The surface this binder covers is a run of exposed strands edged by loops, on the FAD-binding domain of stachydrine N-demethylase reductase subunit Stc4 from Rhizobium meliloti. Greasy and aromatic side chains sit there beside an arginine, several hydroxyl groups and open stretches of backbone. The binder is an 80-residue helical protein. Structures and binding effects alike were computed, not measured, so however plausible they look, they remain predictions.

Target sequence: SDAEPLECVTRTPEAPNVVTFSFQSPSGALFNHDPGQFVTLELPAPGGPLYRTYTISSAPSRPTALTITVKAQDGSTGTRWMLDNLHKGMRIRAIGPAGKFSIV

Starting binder sequence: GMTEKELVKLIKKAIKEAGGNDEKKFKPVFKTLKLIFLAILKGKYNKKIVSKAEKEMDEFDDEEEETFAIAFVRVTKAMQ

In silico complex, binder last:
Amino acid sequence: SDAEPLECVTRTPEAPNVVTFSFQSPSGALFNHDPGQFVTLELPAPGGPLYRTYTISSAPSRPTALTITVKAQDGSTGTRWMLDNLHKGMRIRAIGPAGKFSIV
Amino acid sequence: GMTEKELVKLIKKAIKEAGGNDEKKFKPVFKTLKLIFLAILKGKYNKKIVSKAEKEMDEFDDEEEETFAIAFVRVTKAMQ
Repeated sequence: SDAEPLECVTRTPEAPNVVTFSFQSPSGALFNHDPGQFVTLELPAPGGPLYRTYTISSAPSRPTALTITVKAQDGSTGTRWMLDNLHKGMRIRAIGPAGKFSIV
Repeated sequence: GMTEKELVKLIKKAIKEAGGNDEKKFKPVFKTLKLIFLAILKGKYNKKIVSKAEKEMDEFDDEEEETFAIAFVRVTKAMQ
């Protein structure tokens, strides 16, 4: 499968409209990604899944977690859903990314 | 390997399949996908490319964000 489950393990407010989400693999797998790669998240919104792509902000030298940093923007339903609904312990599916990224 | 013309055709197809049928509306999505994947194809993917793509993506509205994400996955799979 191209989509892998990820579990949110932290959410860190960086600024009033900016949050960093950290994820781990529920199986304990390590992340094998290059700096600046993208991940696509499948967000389970009420009207059906939404797909949003974010730059991976975590360092590849720390392969136990994958982080993204999300800015809330007016009219962005994906970002709004994440800020309102994505909390520690929740699982979402990730597809990704271009290049050499894979969940090991 | 894949040529630039083949990549352009692939990206346009992916955008249409993602629901982005209005070429004028989704031109920023096309340009950003081309920027990223052409750099990957030519072995020139780097931080400067990522920064430029992020700046373009910051300006996307909801429809552009969704179309970009779906098309991104489709192009990635087709290039594997």

The middle of the site is the target's strand residues L50 to T55. F38, T40 and I95 add further strand surface, and the loops contribute D2, G36, Q73, S76 and P97. In the starting model, the binder's helix 4 did most of the work. Its acidic residues D62, E65 and E66 all paired with the target's R52, while F68, I70, F72 and V73 lay against the strands. Helix 3 added E54, which met the target's T55, and K77 near the end of helix 4 paired with the target's D2. Each step below tried changes on the baseline, meaning the best design so far.

## Step 1: Y45I and V50L

Binding to the target under Y45I and V50L was predicted to be impaired, so the starting design remained the baseline. Y45, in a loop of the binder, had hydrogen-bonded to the backbone of the target's G36, and V50, at helix 3, had rested on the same glycine. The variant's modelled placement was too uncertain to show what replaced those contacts. An isoleucine side chain cannot make the tyrosine's hydrogen bond, which may have contributed, but the two changes were not separated.

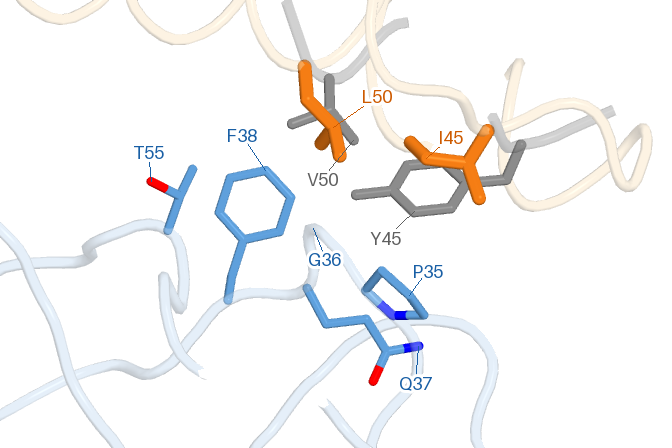
Close-up of Y45I and V50L, with the old side chains in gray, the new ones in orange and the target's P35, G36, Q37, F38 and T55 in blue. Only one of the repeated predictions is pictured each time, with dashes for its possible hydrogen bonds; a bond that most other predictions lack is treated as absent in the text.

## Step 2: E65D, I70F and K77Y

For this binder, E65D, I70F and K77Y together were predicted to hinder binding, and the baseline stayed put. All three sit on helix 4. E65 had formed a salt bridge with the target's R52 and a hydrogen bond to its S76, I70 had covered the target's Y51, and K77 had held the target's D2 through a salt bridge. No trustworthy docked model came back, so the new contacts are unknown. One plausible cost is K77Y, which gave up the positive charge facing D2, though the blame could lie with any of the three.

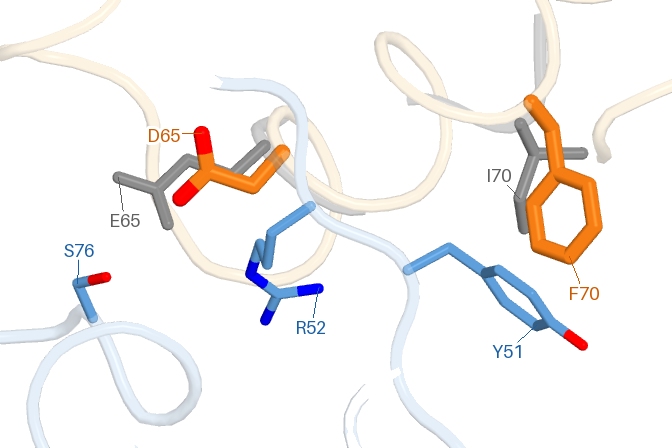
Close-up of E65D and I70F beside the target's Y51, R52 and S76.

## Step 3: E66Q

Here E66Q was predicted to raise binding, and by a large margin, so it was carried forward into a new baseline. E66, on helix 4, had lain against the target's L50 and Y51, hydrogen-bonded to the backbone of Y51 and formed a salt bridge with R52. Q66 kept all of this except the salt bridge, which became a hydrogen bond to R52. Contacts this similar do not explain so large a gain. Possibly the neutral side chain paid less than a charged one for giving up water at the interface.

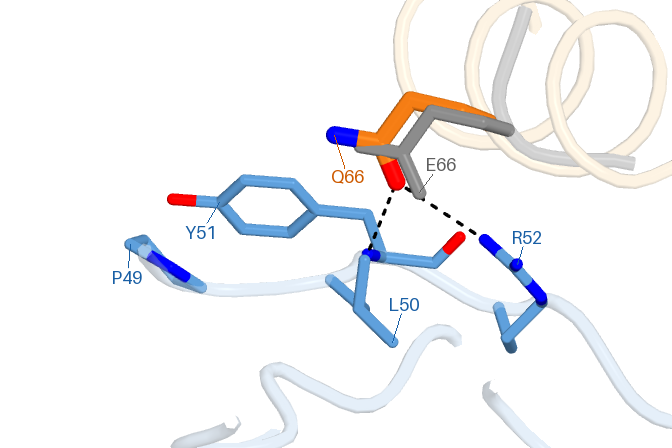
Close-up of E66Q beside the target's P49, L50, Y51 and R52.

## Step 4: Y45I, E65Q and I70L

Here's my read on Y45I, E65Q and I70L: probably a gain in affinity, as the prediction was plainly better, and all three entered the baseline. I45 lost the tyrosine's hydrogen bond and only grazed the target's G36. Q65 gave up the salt bridge with the target's R52 but hydrogen-bonded to R52, Q73 and S76, where E65 had reached only R52 and S76. L70 covered the target's Y51 as I70 had. The extra partner for Q65 may have helped, though the gain belongs to the set. Y45I had also appeared in step 1, so that earlier loss need not have come from it.

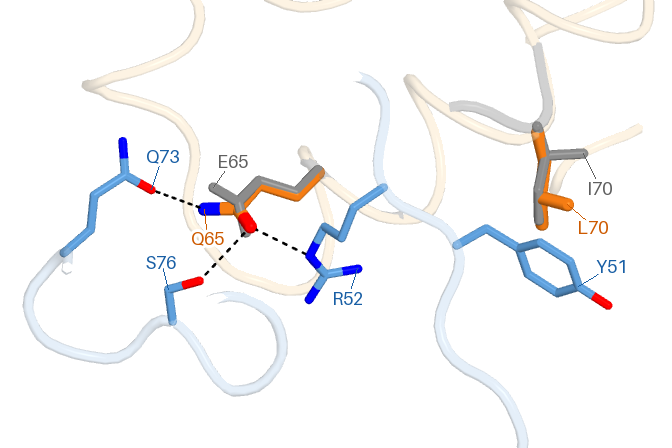
Close-up of E65Q and I70L beside the target's Y51, R52, Q73 and S76.

## Step 5: D58E and D62K

The D58E and D62K variant of the binder was predicted to lose affinity, and heavily, so the baseline was unchanged. D58, on helix 3, had hydrogen-bonded to the target's Q73 through its own backbone. D62, at helix 4, had been far busier, with a salt bridge to the target's R52, contacts with S76 and T77, and hydrogen bonds to T77's side chain and backbone. The new arrangement could not be modelled with confidence. D62K replaced a negative charge with a positive one near an arginine, and that repulsion is a likely contributor.

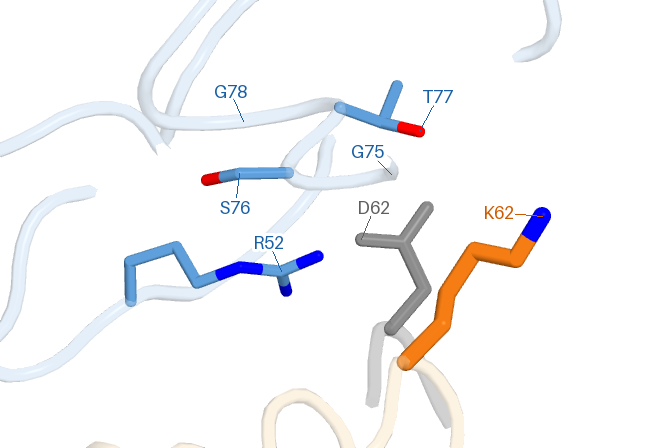
Close-up of D62K beside the target's R52, G75, S76, T77 and G78.

## Step 6: E54I, L70M and V73A

When E54I, L70M and V73A were introduced into the baseline, binding to the target was predicted to be much weaker, and none was kept. I54, on helix 3, still touched the target's T55 but had lost E54's hydrogen bond to it. On helix 4, M70 still lay on the target's Y51, and A73 still reached T40 and I95. Elsewhere, D58's backbone hydrogen bond to the target's Q73 disappeared. Isoleucine cannot hydrogen-bond through its side chain, and alanine offers less surface than valine, so either could have cost something. The model does not say which mattered most.

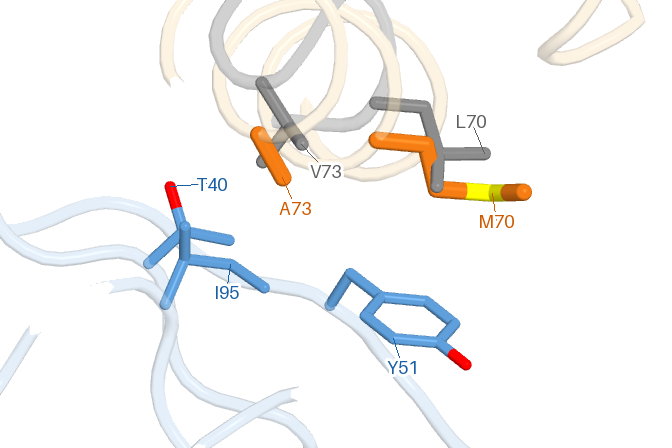
Close-up of L70M and V73A beside the target's T40, Y51 and I95.

## Step 7: T76S and K77R

Binding to the target under T76S and K77R was predicted to be preserved, with no real difference, so the baseline was retained. T76, near the end of helix 4, had made only slight contact with the target's P97 and A98, and S76 brushed P97 alone. R77 kept the salt bridge with the target's D2. Arginine carries the same positive charge as lysine, which probably explains why that pairing survived.

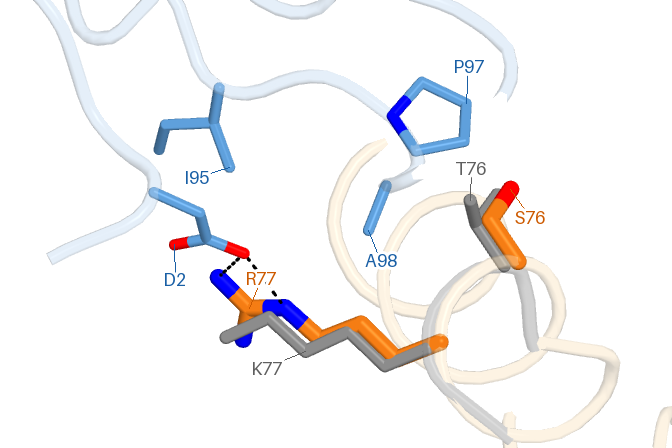
Close-up of T76S and K77R beside the target's D2, I95, P97 and A98.

## Step 8: E54D, Q65E and F68N

For this binder, E54D, Q65E and F68N were predicted to hinder binding severely, and the baseline stood. D54 kept the hydrogen bond and contact with the target's T55. E65 regained a salt bridge with the target's R52 and still hydrogen-bonded to S76, but lost the bond to Q73. F68, on helix 4, had covered the target's T53, whereas N68 scarcely reached it. Asparagine is smaller and polar, a poor substitute for a phenyl ring, so F68N is a reasonable suspect within an unseparated trio.

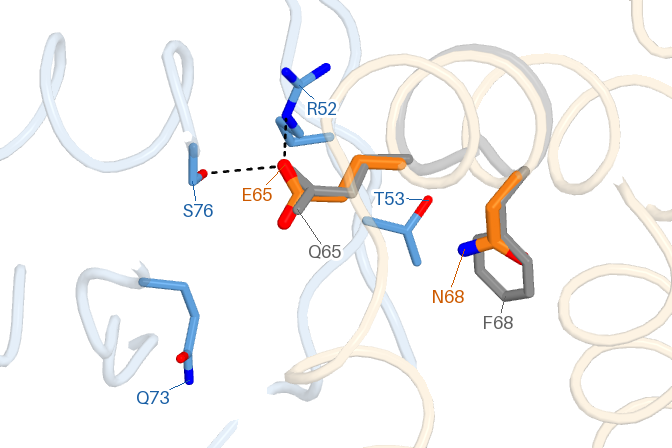
Close-up of Q65E and F68N beside the target's R52, T53, Q73 and S76.

## Step 9: F68Y

Here F68Y was predicted to lower binding, again by a large margin, and the baseline kept its phenylalanine. This change was made alone, so the loss can be assigned to it. Y68 still lay against the target's T53. Nearby, V50 moved from the target's G36 to F38, and E54 no longer rested on T55. These modest shifts do not account for the size of the loss. The added hydroxyl group may simply have been unwelcome where a plain ring had been.

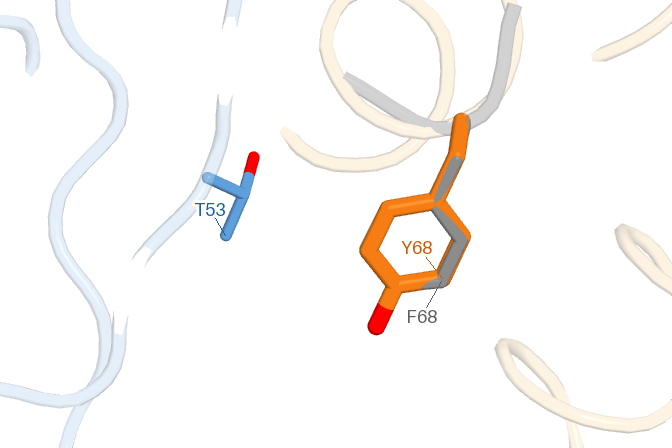
Close-up of F68Y beside the target's T53.

## Step 10: T76L

Here's my read on T76L: probably no real difference, since the prediction was about level, and the baseline was not altered. T76 had only skimmed the target's P97 and A98. L76 settled more firmly on P97, and V50 picked up contact with the target's F38. The larger, greasier side chain found a neighbor, yet the predicted benefit was negligible, perhaps because this spot lies at the margin of the interface.

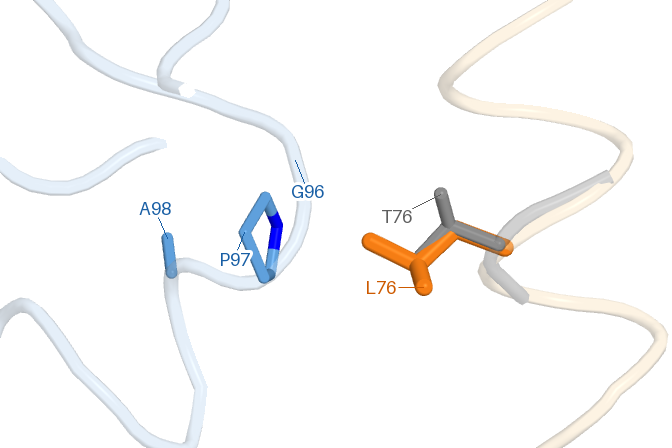
Close-up of T76L beside the target's G96, P97 and A98.

## Step 11: E54H and D62H

The E54H and D62H variant of the binder was predicted to lose a great deal of affinity, and the baseline carried on without it. E54 had hydrogen-bonded to the target's T55, and D62 had joined the target's R52, S76 and T77. The variant's own placement was unreliable, so its contacts cannot be described. Histidine has no negative charge to offer R52, which makes the loss at D62 a plausible part of the problem, though E54H changed at the same time.

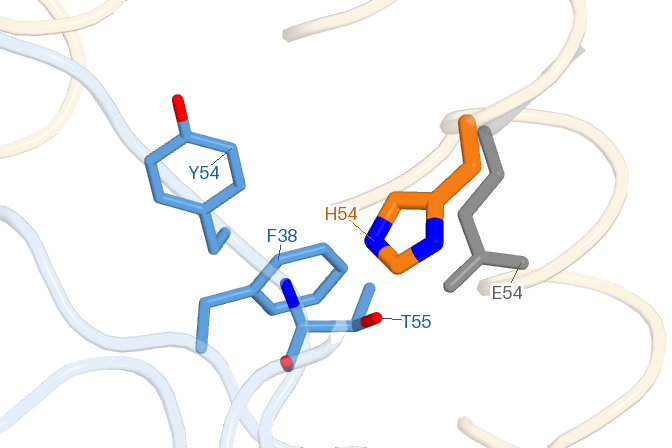
Close-up of E54H, laid onto the earlier design's pose, beside the target's F38, Y54 and T55.

## Step 12: Q66Y and L70V

When Q66Y and L70V were introduced into the baseline, binding to the target was predicted to be greatly weakened, so both were dropped. Q66 had hydrogen-bonded to the target's R52 and to the backbone of Y51, while L70 had covered Y51's side of the site. The model gave no dependable view of the replacements. Tyrosine is much bulkier than glutamine and lacks its amide, so Q66Y may have disturbed those bonds, but L70V cannot be excluded.

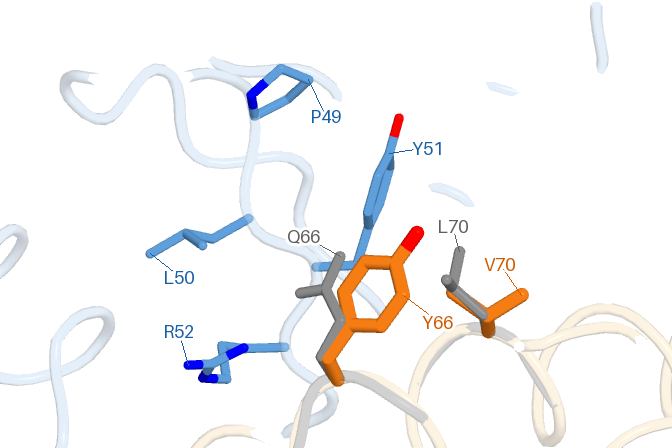
Close-up of Q66Y and L70V, laid onto the earlier design's pose, beside the target's P49, L50, Y51 and R52.

## Step 13: E54Q and Q65Y

Binding to the target under E54Q and Q65Y was predicted to be badly impaired, and the baseline held. Q54 preserved both the hydrogen bond and the contact with the target's T55. Y65 lay on the target's R52 and Q73 and hydrogen-bonded to Q73, but the bonds Q65 had made to R52 and S76 were gone. Losing those two polar links is the clearest visible cost, although the pair was tested only together.

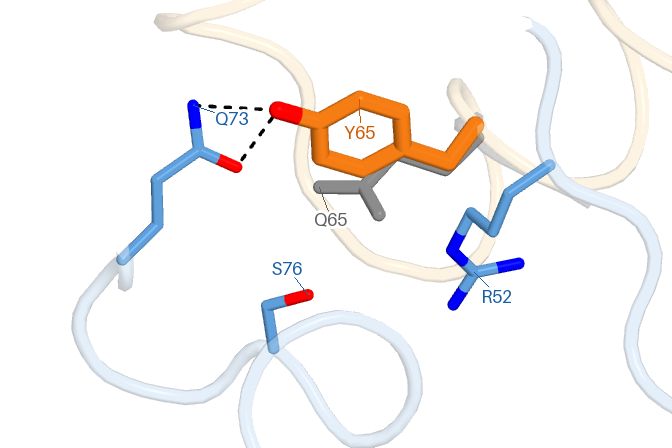
Close-up of Q65Y beside the target's R52, Q73 and S76.

## Step 14: K77R

For this binder, K77R was predicted to be binding-neutral, and the baseline kept its lysine. Tested alone this time, R77 reproduced both the salt bridge and the contact that K77 had made with the target's D2. The likely reason is the shared positive charge, consistent with step 7.

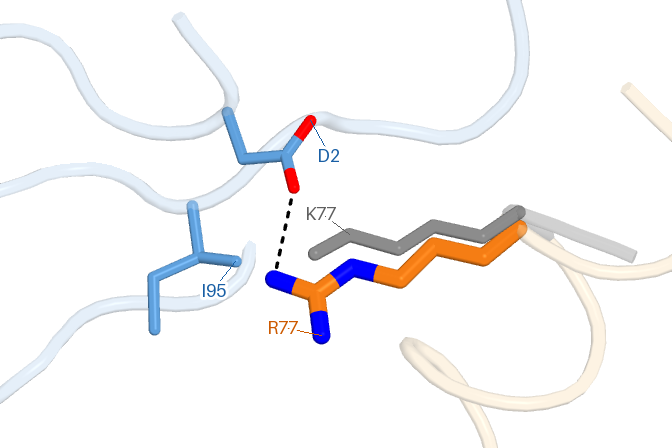
Close-up of K77R beside the target's D2 and I95.

## Step 15: E54R, D62P and Q65R

Here E54R, D62P and Q65R were predicted to lower binding sharply, so the baseline remained. R54 still touched the target's T55 but made no hydrogen bond. P62 merely brushed the target's R52 and G75, losing D62's salt bridge and its bonds to T77. R65 lay on R52 without any of Q65's hydrogen bonds. The set removed a negative charge and added positive ones close to the target's arginine, a plausible reason for the loss, with the shares unknown.

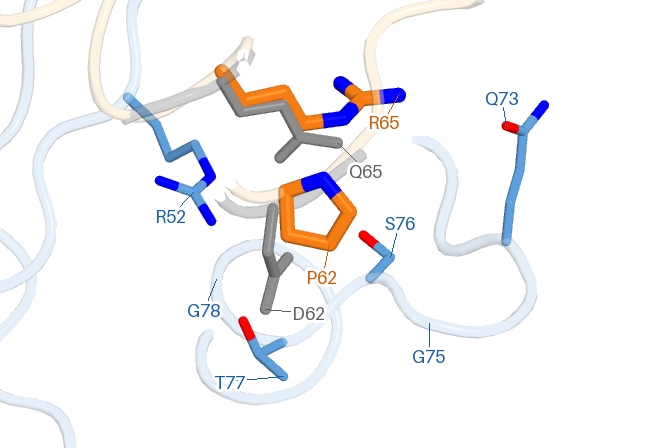
Close-up of D62P and Q65R beside the target's R52, Q73, G75, S76, T77 and G78.

## Step 16: M57S, L70Q and K77Y

Here's my read on M57S, L70Q and K77Y: probably a loss in affinity, and a large one by the prediction, so the baseline was left alone. M57, on helix 3, had rested on the target's T53, L70 on Y51, and K77 had been paired with D2. No reliable pose showed what followed. Two greasy side chains became polar and a positive charge vanished, and any of these could have hurt.

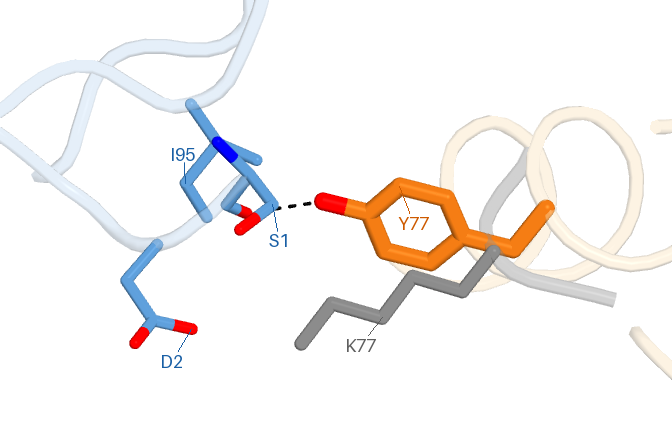
Close-up of K77Y beside the target's S1, D2 and I95.

## Step 17: F72M

The F72M variant of the binder was predicted to keep its affinity, and the baseline retained phenylalanine. F72, on helix 4, had touched the target's F38, T53 and A98, whereas M72 touched P97. Around it, I40 gained contact with the target's A98 and V50 with F38, while Q66 no longer lay on Y51. Methionine is also greasy and fairly large, which may be why the exchange came out even.

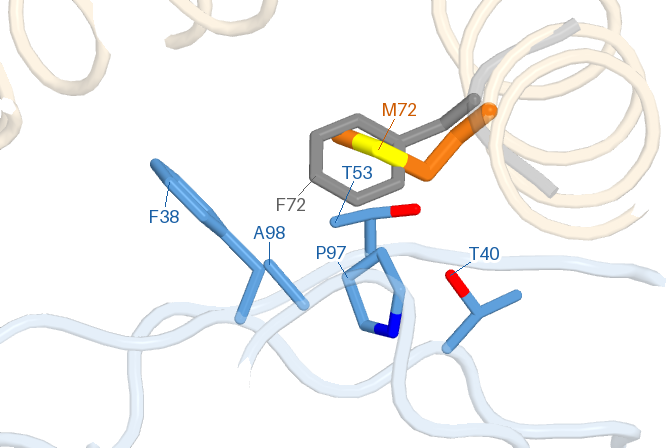
Close-up of F72M beside the target's F38, T40, T53, P97 and A98.

## Step 18: A53F and A69S

When A53F and A69S were introduced into the baseline, binding to the target was predicted to be plainly improved, and both were carried forward. A53, on helix 3, had made no steady contact with the target, while F53 covered F38, T53, Y54 and T55. A69, on helix 4, had lain on the target's Y51 and R52. S69 kept that contact and added hydrogen bonds to the backbone of Y51 and T53 and to T53's side chain. New aromatic surface and a new hydroxyl group each offer a sensible reason, but the credit is shared.

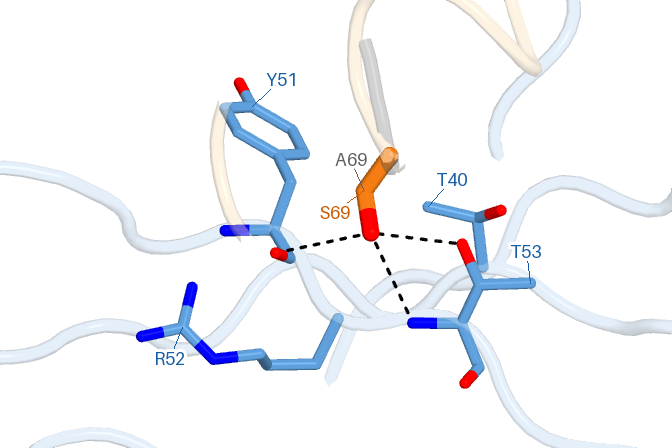
Close-up of A69S beside the target's T40, Y51, R52 and T53.

The design from this step was the best of the series, and it was predicted to bind far better than the start. It carries Y45I, A53F, E65Q, E66Q, A69S and I70L.

Final binder sequence: GMTEKELVKLIKKAIKEAGGNDEKKFKPVFKTLKLIFLAILKGKINKKIVSKFEKEMDEFDDEEQQTFSLAFVRVTKAMQ

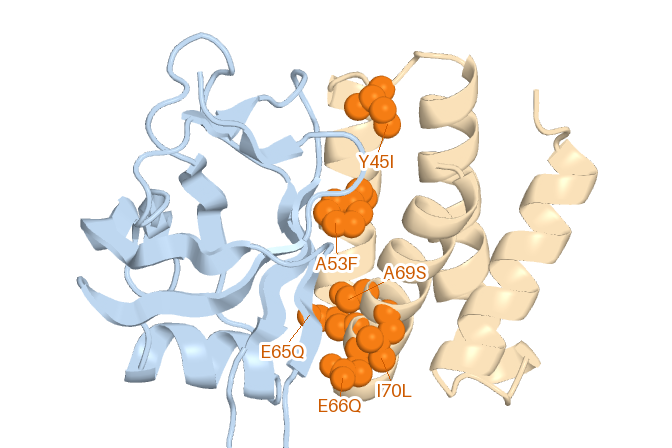
The whole final complex, with the target in pale blue, the binder in pale orange and the side chains that differ from the start as orange spheres.

## What this target wants from a binder

The predictions favor a helix 4 that meets the target's R52 and nearby backbone with well-chosen polar groups. Glutamine at 66 has the firmest support, since E66Q was tested alone. Glutamine at 65 arrived in a favorable set, and sets containing aspartate, glutamate, tyrosine or arginine there fared worse. Aspartate at 62 looks worth keeping for its links to R52 and T77. Lysine, histidine and proline all accompanied large predicted losses, though never alone. Serine at 69 is promising for its bonds to the strand backbone.

Around those polar groups, the predictions favor greasy cover. Phenylalanine at 68 should stay, as even the addition of a hydroxyl was predicted to be costly. Leucine at 70 suits the target's Y51, while phenylalanine, methionine, valine and glutamine there appeared only in losing sets. Position 72 accepted methionine as well as phenylalanine. Phenylalanine at 53 probably adds useful surface over F38 and T53 to T55. Valine at 73 and methionine at 57 are sensible to keep, on weaker evidence.

Glutamate at 54 is the cautious choice for meeting T55. Every replacement sat in a losing set, but aspartate and glutamine kept its contacts, so the fault may lie elsewhere. At 77, a positive charge opposite D2 is favored, and lysine and arginine looked equivalent. Position 76 seems to matter little. The main things to avoid are extra positive charge near R52, polar replacements beneath the greasy patch, and bulky side chains where glutamine makes its hydrogen bonds.